The target is a bacterial glycoside hydrolase family 65 C-terminal domain-containing protein.

Target sequence: MAPHVGRGGWTWYTGSAGWMYRFVVESLLGLRLEGNRLRIEPCLPADWKAFTVHYRFRETVYHIVVQLIPPASSDQRLSVDGHDEAGMAVQLVDDRLEHWVKVRVQAVSP

Starting nanobody, numbered sequentially along the chain: QVQLVESGGGLVQPGRSLRLSCAASGYDDPDTVSAWYRQAPGKQRELVASIDPNDNPEYADSVKGRFTISRDNGKNTVYLQMNSLKPEDTAVYYCNVDFGKYWGQGTQVTVSS

Modelled complex:
Amino acid sequence: MAPHVGRGGWTWYTGSAGWMYRFVVESLLGLRLEGNRLRIEPCLPADWKAFTVHYRFRETVYHIVVQLIPPASSDQRLSVDGHDEAGMAVQLVDDRLEHWVKVRVQAVSP
Amino acid sequence: QVQLVESGGGLVQPGRSLRLSCAASGYDDPDTVSAWYRQAPGKQRELVASIDPNDNPEYADSVKGRFTISRDNGKNTVYLQMNSLKPEDTAVYYCNVDFGKYWGQGTQVTVSS
């Protein structure tokens, strides 16, 4: 919740900044929360190589490191703390620890 | 077979410095996350510092400005420079590579007058 910008009696919109953040995170970085399951499907070109998102779920932090691999590669995978998952999603739990998520996902074609 | 060997721990006085090293063998992936954790007696293990594949470091608030993580991929070694040590930094320090997968045996750091 952020204060208004400018001074003319404008009403503070608590969702405006949050909406912009969520749009960037979901649309650009491909992070979608469905219940307590976080899907990770970025739509980015290969020259980004890698990026990191520090995702807070209640009292627990997931350090998500995404590595973009060539579009033709079949080596997509997601692991949490060194344990492979069956799909490209993380089941979030609030155990008040810190977790590392390694994501290898295909880049989009140029 | 992955092995991580920590070194550089010891007993030091408050205000002094130590440099920890973690040499990895059987593991050679420069696109990894390496980290240092610590565990004091009776407490949970906590993340102290990490370095991501782009060499971006992150630090726990309690060590920011005092500790520096770095690595030398040519030597497959991760370092933790610990300056201005406090008694609260007393713990067993563990290195960790490959996004939490591989752990070292730990090295004791004791800060005491």
């Amino acid at each position: 919740m952020a204060p208004h910008v400018g001074r003319g009696g404008w009403t503070w919109y608590t969702g405006s900044a949050g909406w912009m953040y969520r749009f960037v995170v979901e649309s650009l970085l491909g992070l979608r929360l469905e219940g307590n399951r976080l899907r990770i499907e970025p739509c980015l070109p290969a020259d980004w190589k890698a990026f990191t998102v520090h995702y807070r779920f209640r009292e627990t932090v997931y350090h998500i490191v995404v590595q973009l691999i060539p579009p033709a590669s079949s080596d997509q995978r997601l692991s949490v703390d060194g344990h492979d998952e069956a799909g490209m999603a993380v089941q979030l739990v609030d155990d008040r620890l810190e977790h590392w998520v390694k994501v290898r996902v295909q880049a989009v074609s140029p | 077979q992955v092995q991580l060997v920590e070194s550089g721990g010891g007993l030091v006085q408050p205000g002094r410095s130590l440099r920890l090293s973690c040499a990895a063998s059987g593991y050679d992936d420069p696109d990894t996350v390496s980290a240092w954790y610590r565990q004091a007696p009776g407490k949970q293990r906590e993340l102290v510092a990490s370095i991501d594949p782009n060499d971006n470091p992150e630090y726990a608030d309690s060590v920011k400005g005092r500790f520096t993580i770095s690595r030398d991929n040519g030597k497959n070694t991760v370092y933790l420079q610990m300056n201005s040590l406090k008694p609260e930094d007393t713990a067993v320090y563990y290195c960790n590579v490959d996004f939490g997968k591989y752990w070292g045996q730990g090295t004791q750091v004791t800060v005491s007058s």

All structures and effects on binding described here are computed, not measured.

## Trial 1

What do T32G and E58N do? The binder's Thr32, in CDR1, has no steady target contact, while its Glu58, in CDR2, rests against target His54 and hydrogen-bonds to it.

Computed binding stays about the same, and the starting design remains the current lead. Gly32 finds no partner, Asn58 only grazes target His63, and binder Asp29 gains a salt bridge to target Lys102. The His54 bond may be dispensable, or its loss offset.

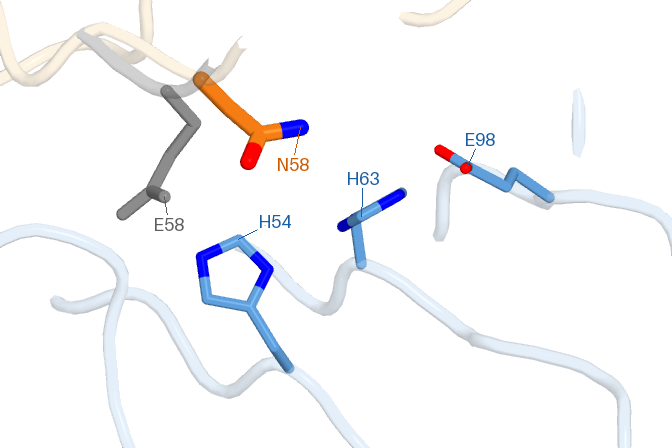
E58N, with the old side chain gray, the new one orange, and target His54, His63 and Glu98 blue. The close-ups each come from a single predicted structure, whose polar contacts are dashed; only those that persist from model to model count as bonds in the text.

## Trial 2

How does E58Q fare with G100H? The first mutation removes the charge beside target His54; the second replaces a CDR3 glycine that brushes target Asp81 and Trp100.

The calculation has no clear preference, so neither is kept. Gln58 retains the His54 hydrogen bond, and His100 lies against Asp81 and Trp100, hydrogen-bonding to the former. Other contacts form too, although binder Lys101 leaves target Gly82. Added contacts need not improve a prediction.

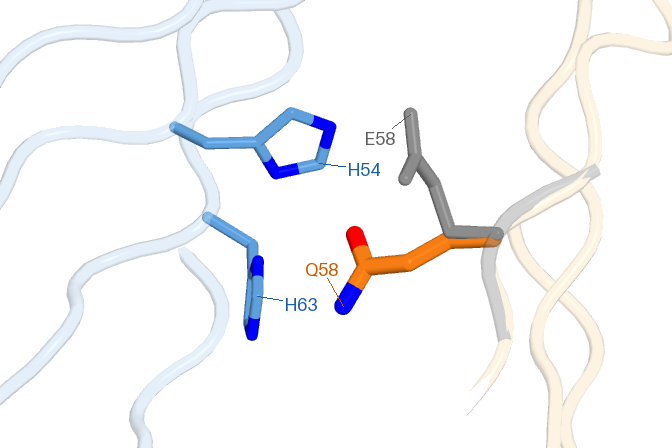
E58Q near target His54 and His63, with the old binder laid onto the new pose.

## Trial 3

What about N56D with G100A? Binder Asn56, in CDR2, has no steady partner, and Gly100 only skims target Asp81 and Trp100.

This pair is expected to help, and the variant becomes the current lead. The contacts do not explain why: Asp56 and Ala100 touch no more than their predecessors, and binder Asp52 loses its hydrogen bond to target Thr52. Alanine might stiffen CDR3, but neither mutation is tested alone.

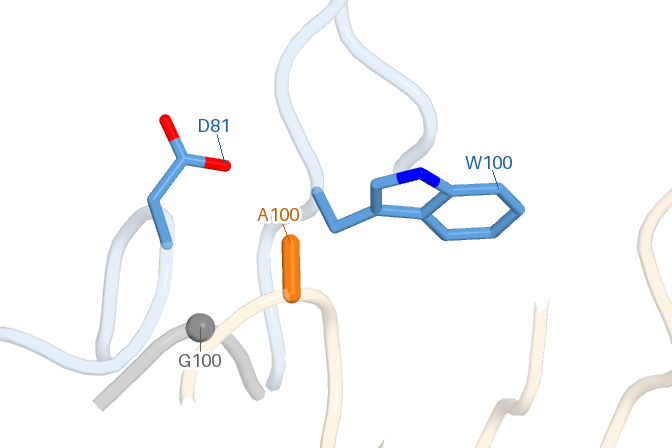
G100A beside target Asp81 and Trp100.

## Trial 4

Do E58L and K101R make a difference? In the current lead, Glu58 just reaches target His54, and Lys101 of CDR3 rests on target Gly82.

Computed binding goes up, and both mutations are carried forward. Arg101 keeps the Gly82 contact, hydrogen-bonds to that residue's backbone and forms a salt bridge with target Asp84. Leu58 grazes target His54 and His63, and binder Asp52 regains its bond to target Thr52. Arginine's broad, charged tip can engage several oxygens at once, a plausible source of the gain, though leucine may contribute.

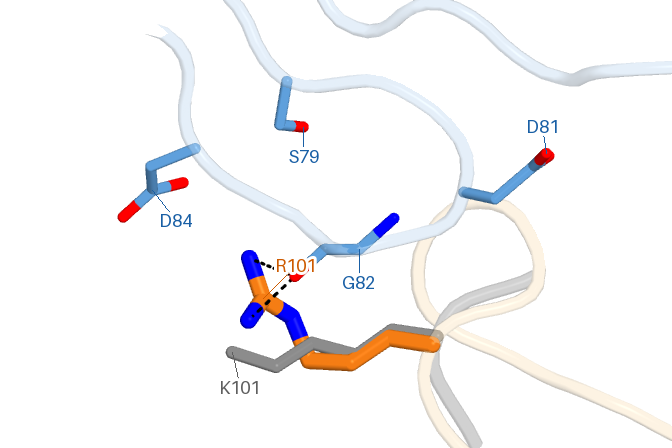
K101R with target Ser79, Asp81, Gly82 and Asp84.

## Trial 5

What follows from D29E and D98W? Both binder aspartates face target Lys102: Asp29 of CDR1 touches it lightly, and Asp98 of CDR3 forms a salt bridge with it.

The pair is predicted to destabilize the complex greatly and is dropped. The variant cannot be placed reliably, so its contacts are unknown. Tryptophan removes the charge that pairs with Lys102 and adds bulk, either of which could be responsible.

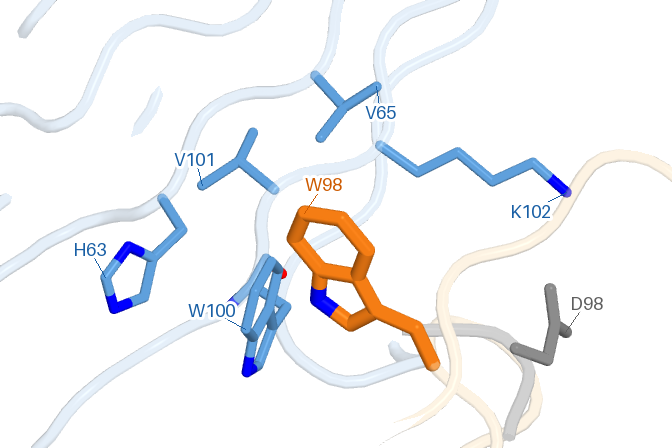
D98W laid onto the earlier pose, near target Val65, Trp100 and Lys102.

## Trial 6

Does D98W behave differently alongside S50Y? Besides the salt bridge to target Lys102, this involves binder Ser50, a CDR2 residue nestled against target Trp100.

By the model, this variant is also far less likely to bind, and its position is uncertain. The current lead stands. Suspicion falls on the shared D98W, although a tyrosine could also crowd the target's tryptophan.

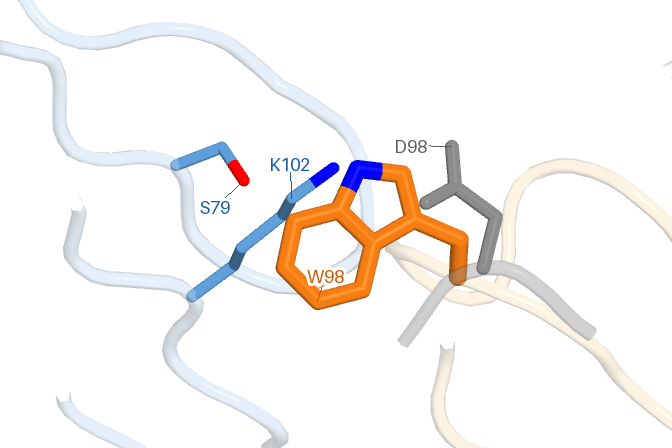
D98W laid onto the earlier pose, with target Ser79 and Lys102.

## Trial 7

How does CDR3 respond to F99Q and A100P? Binder Phe99 lies against target Val65, Trp100 and Lys102, while Ala100 brushes target Asp81 and Trp100.

The calculation strongly disfavors the pair, which is discarded. No dependable pose emerges. Glutamine probably substitutes poorly for an aromatic ring on this largely nonpolar patch, and proline may distort the loop.

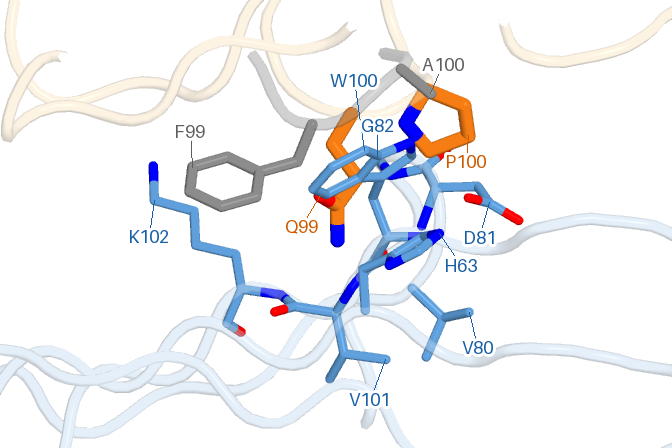
F99Q and A100P laid onto the earlier pose, near target Asp81, Gly82, Trp100 and Lys102.

## Trial 8

What if two threonines come in, as S50T and F99T? Binder Ser50 and Phe99 both touch target Trp100, and the phenylalanine also meets target Val65 and Lys102.

Computed binding falls sharply, leaving the current lead in place. With no trustworthy pose, the reason is conjecture: threonine covers much less surface than phenylalanine, and its extra methyl group may fit badly where serine sits.

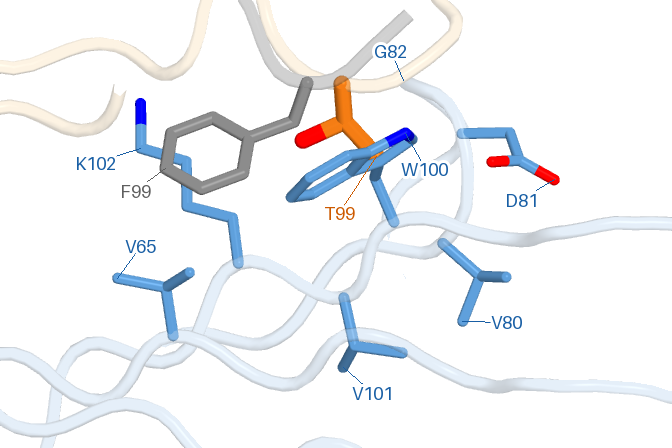
F99T laid onto the earlier pose, near target Val65, Trp100, Val101 and Lys102.

## Trial 9

What is the effect of D52S with R101V? Binder Asp52 hydrogen-bonds to target Thr52, and Arg101 holds the target loop at Gly82 and Asp84.

These mutations are expected to hurt badly and are not kept. Ser52 only grazes Thr52, and Val101 hardly reaches Gly82. Short, uncharged valine can make neither the backbone hydrogen bond nor the salt bridge, which likely matters, though the Thr52 bond disappears too.

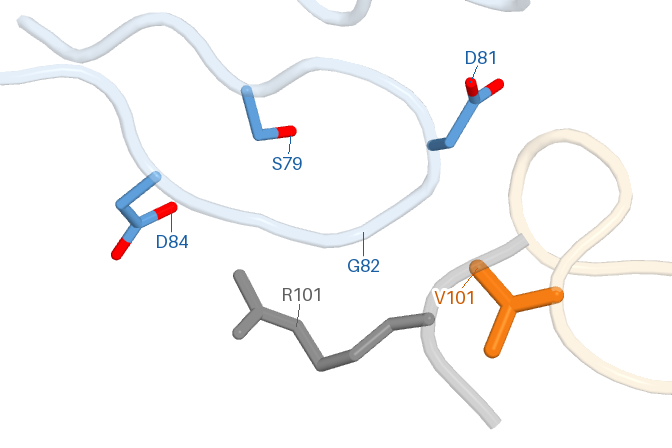
R101V with target Ser79, Asp81, Gly82 and Asp84.

## Trial 10

How do S50D and F99Y fare? One puts a charge on the binder residue touching target Trp100; the other adds a hydroxyl to the ring contacting target Val65, Trp100 and Lys102.

The variant is heavily disfavored by the calculation and set aside. Its placement is unreliable. Burying a carboxylate or a hydroxyl without a partner could be costly, but the pair does not reveal whether tyrosine alone would be tolerated.

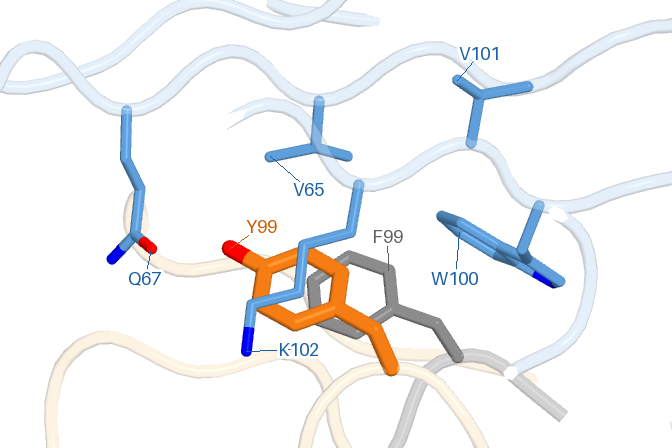
F99Y among target Val65, Gln67, Trp100, Val101 and Lys102.

## Trial 11

What happens with longer side chains, S50M and A100K? Binder Ser50 sits against target Trp100, and Ala100 lightly touches that residue and target Asp81.

Computed binding goes down, so the current lead stays. Yet Met50 keeps the Trp100 contact, while Lys100 lies along Trp100, forms a salt bridge with Asp81 and hydrogen-bonds to the backbone of target Glu98. These contacts do not explain the decline; crowding at binder position 50 is one possibility.

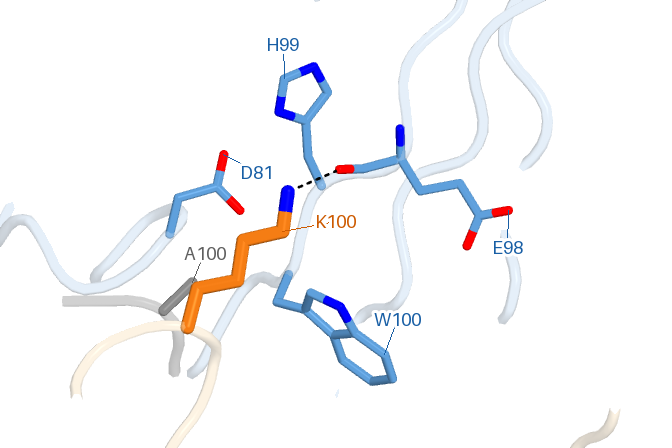
A100K with target Asp81, Glu98, His99 and Trp100.

## Trial 12

What do L58T and R101M change? Binder Leu58 skims target His54 and His63, while Arg101 bonds to target Gly82 and Asp84.

A large destabilization of the complex is predicted, and both are dropped. Thr58 settles against His54, but Met101 only brushes target Asp81 and Gly82. Among other shifts, binder Asp98 loses its salt bridge to target Lys102. Methionine offers length without charge or hydrogen-bond donors, which suggests that reach alone is insufficient here.

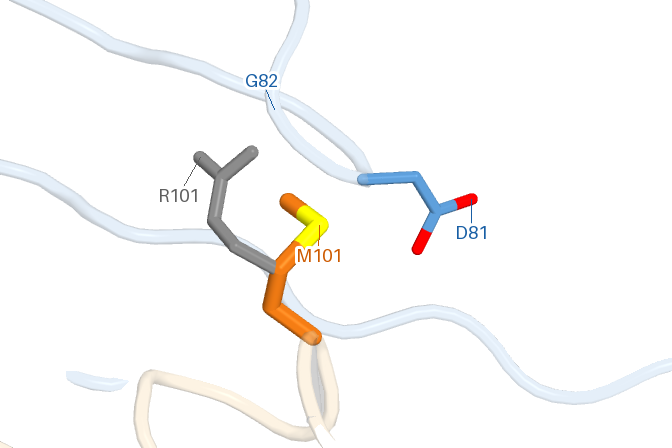
R101M near target Asp81 and Gly82, with the old binder laid onto the new pose.

## Trial 13

How does the target receive D31I and P53F? Binder Asp31, in CDR1, makes slight contact with target Gln67, and Pro53, in CDR2, rests on target Val65.

The variant is more likely to bind, by the model, and becomes the current lead. Ile31 sits against Gln67, and Phe53 spans target Ala50 and Val65. Binder Asn54 gains contact with target Gly6 and a hydrogen bond to the backbone of target Arg7, while binder Asp52 loses its bond to target Thr52. Fuller nonpolar coverage of the target's strands may explain the gain, though the credit cannot be divided.

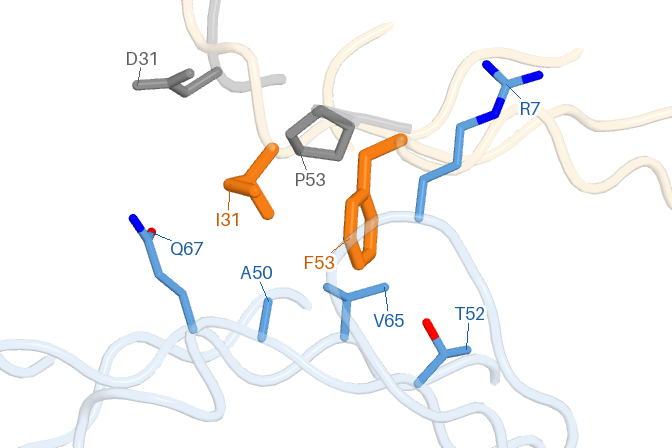
P53F and D31I with target Arg7, Ala50, Thr52, Val65 and Gln67.

## Trial 14

What if A100G and R101K restore two starting residues? Binder Ala100 now rests against target Asp81, and Arg101 still engages target Gly82 and Asp84.

Computed binding drops steeply, and the current lead is retained. Gly100 only grazes Asp81. Lys101 touches Gly82 but makes neither the backbone hydrogen bond nor the salt bridge. Arginine's shape seems to matter beyond its charge, although glycine may also loosen the loop.

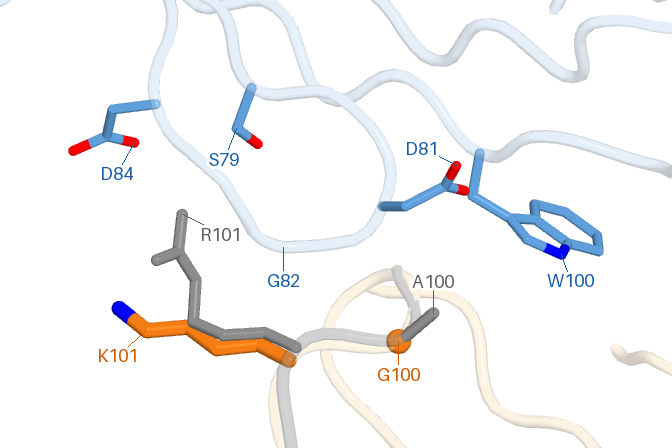
R101K and A100G near target Asp81, Gly82, Asp84 and Trp100.

## Trial 15

And if R101K comes with N54L? Binder Asn54 lies against target Gly6 and Arg7, hydrogen-bonding to the latter's backbone, while Arg101 bonds to target Gly82 and Asp84.

This combination is expected to hurt greatly and is discarded. The model finds no convincing placement. Leucine's side chain cannot hydrogen-bond, but R101K is already suspect, so the cost of N54L itself is unclear.

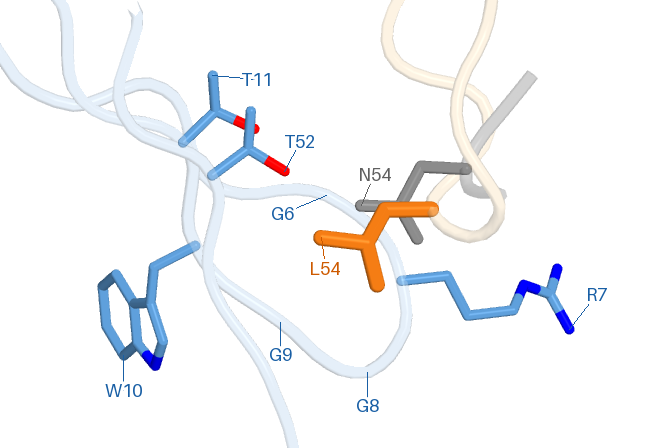
N54L beside target Gly6 through Thr11, and Thr52.

## Trial 16

What comes of D52N and D55E in CDR2? Binder Asp52 now only brushes target Thr52, and Asp55 has no steady partner.

The calculation disfavors the pair, and the current lead is unchanged. Asn52 still grazes Thr52 and Glu55 gains no partner, so the contacts offer no explanation.

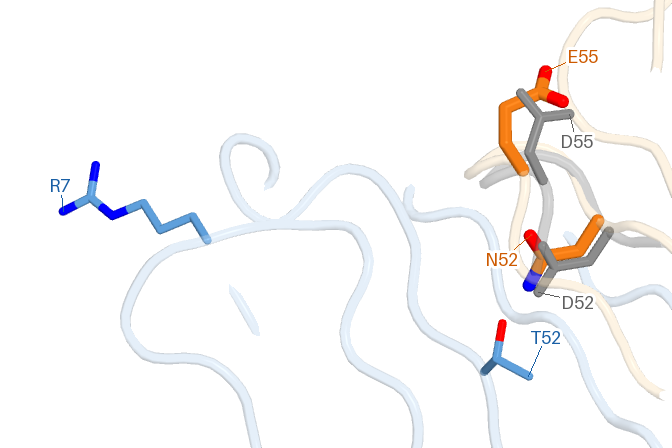
D52N and D55E with target Arg7 and Thr52.

## What the predictions favor

The best design comes from trial 13 and carries D31I, P53F, N56D, E58L, G100A and K101R. By the model, it is far more likely to bind than the starting nanobody, and its interface is predicted with confidence.

Final sequence: QVQLVESGGGLVQPGRSLRLSCAASGYDDPITVSAWYRQAPGKQRELVASIDFNDDPLYADSVKGRFTISRDNGKNTVYLQMNSLKPEDTAVYYCNVDFARYWGQGTQVTVSS

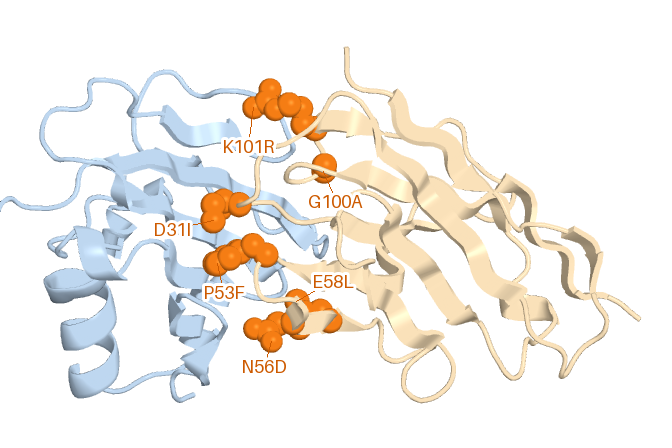
The final complex, with the target pale blue, the binder pale orange and side chains that differ from the start as orange spheres.

The predictions favor a binder that surrounds target Trp100, using Val33, Leu47, a small Ser50 and an aromatic Phe99, plus a hydrogen bond from Tyr37. Phe99 also covers target Val65, Val101 and Lys102, and its backbone bonds to that of target Gly82. Complementary charges flank this core: binder Asp29 and Asp98 pair with target Lys102, and binder Arg101 engages target Asp84 and the Gly82 backbone. Nonpolar Ile31 and Phe53 are favored together, extending the binder over target Gln67, Val65 and Ala50. Alanine appears to suit binder position 100, while position 58 seems more permissive.

The calculations argue against replacing the binder's Arg101, even with lysine, enlarging its Ser50, or giving up its Asp98 or Phe99, and they suggest caution at its Asp52 and Asn54. Because every mutation comes in a pair, the firmest warnings are those that recur with different partners.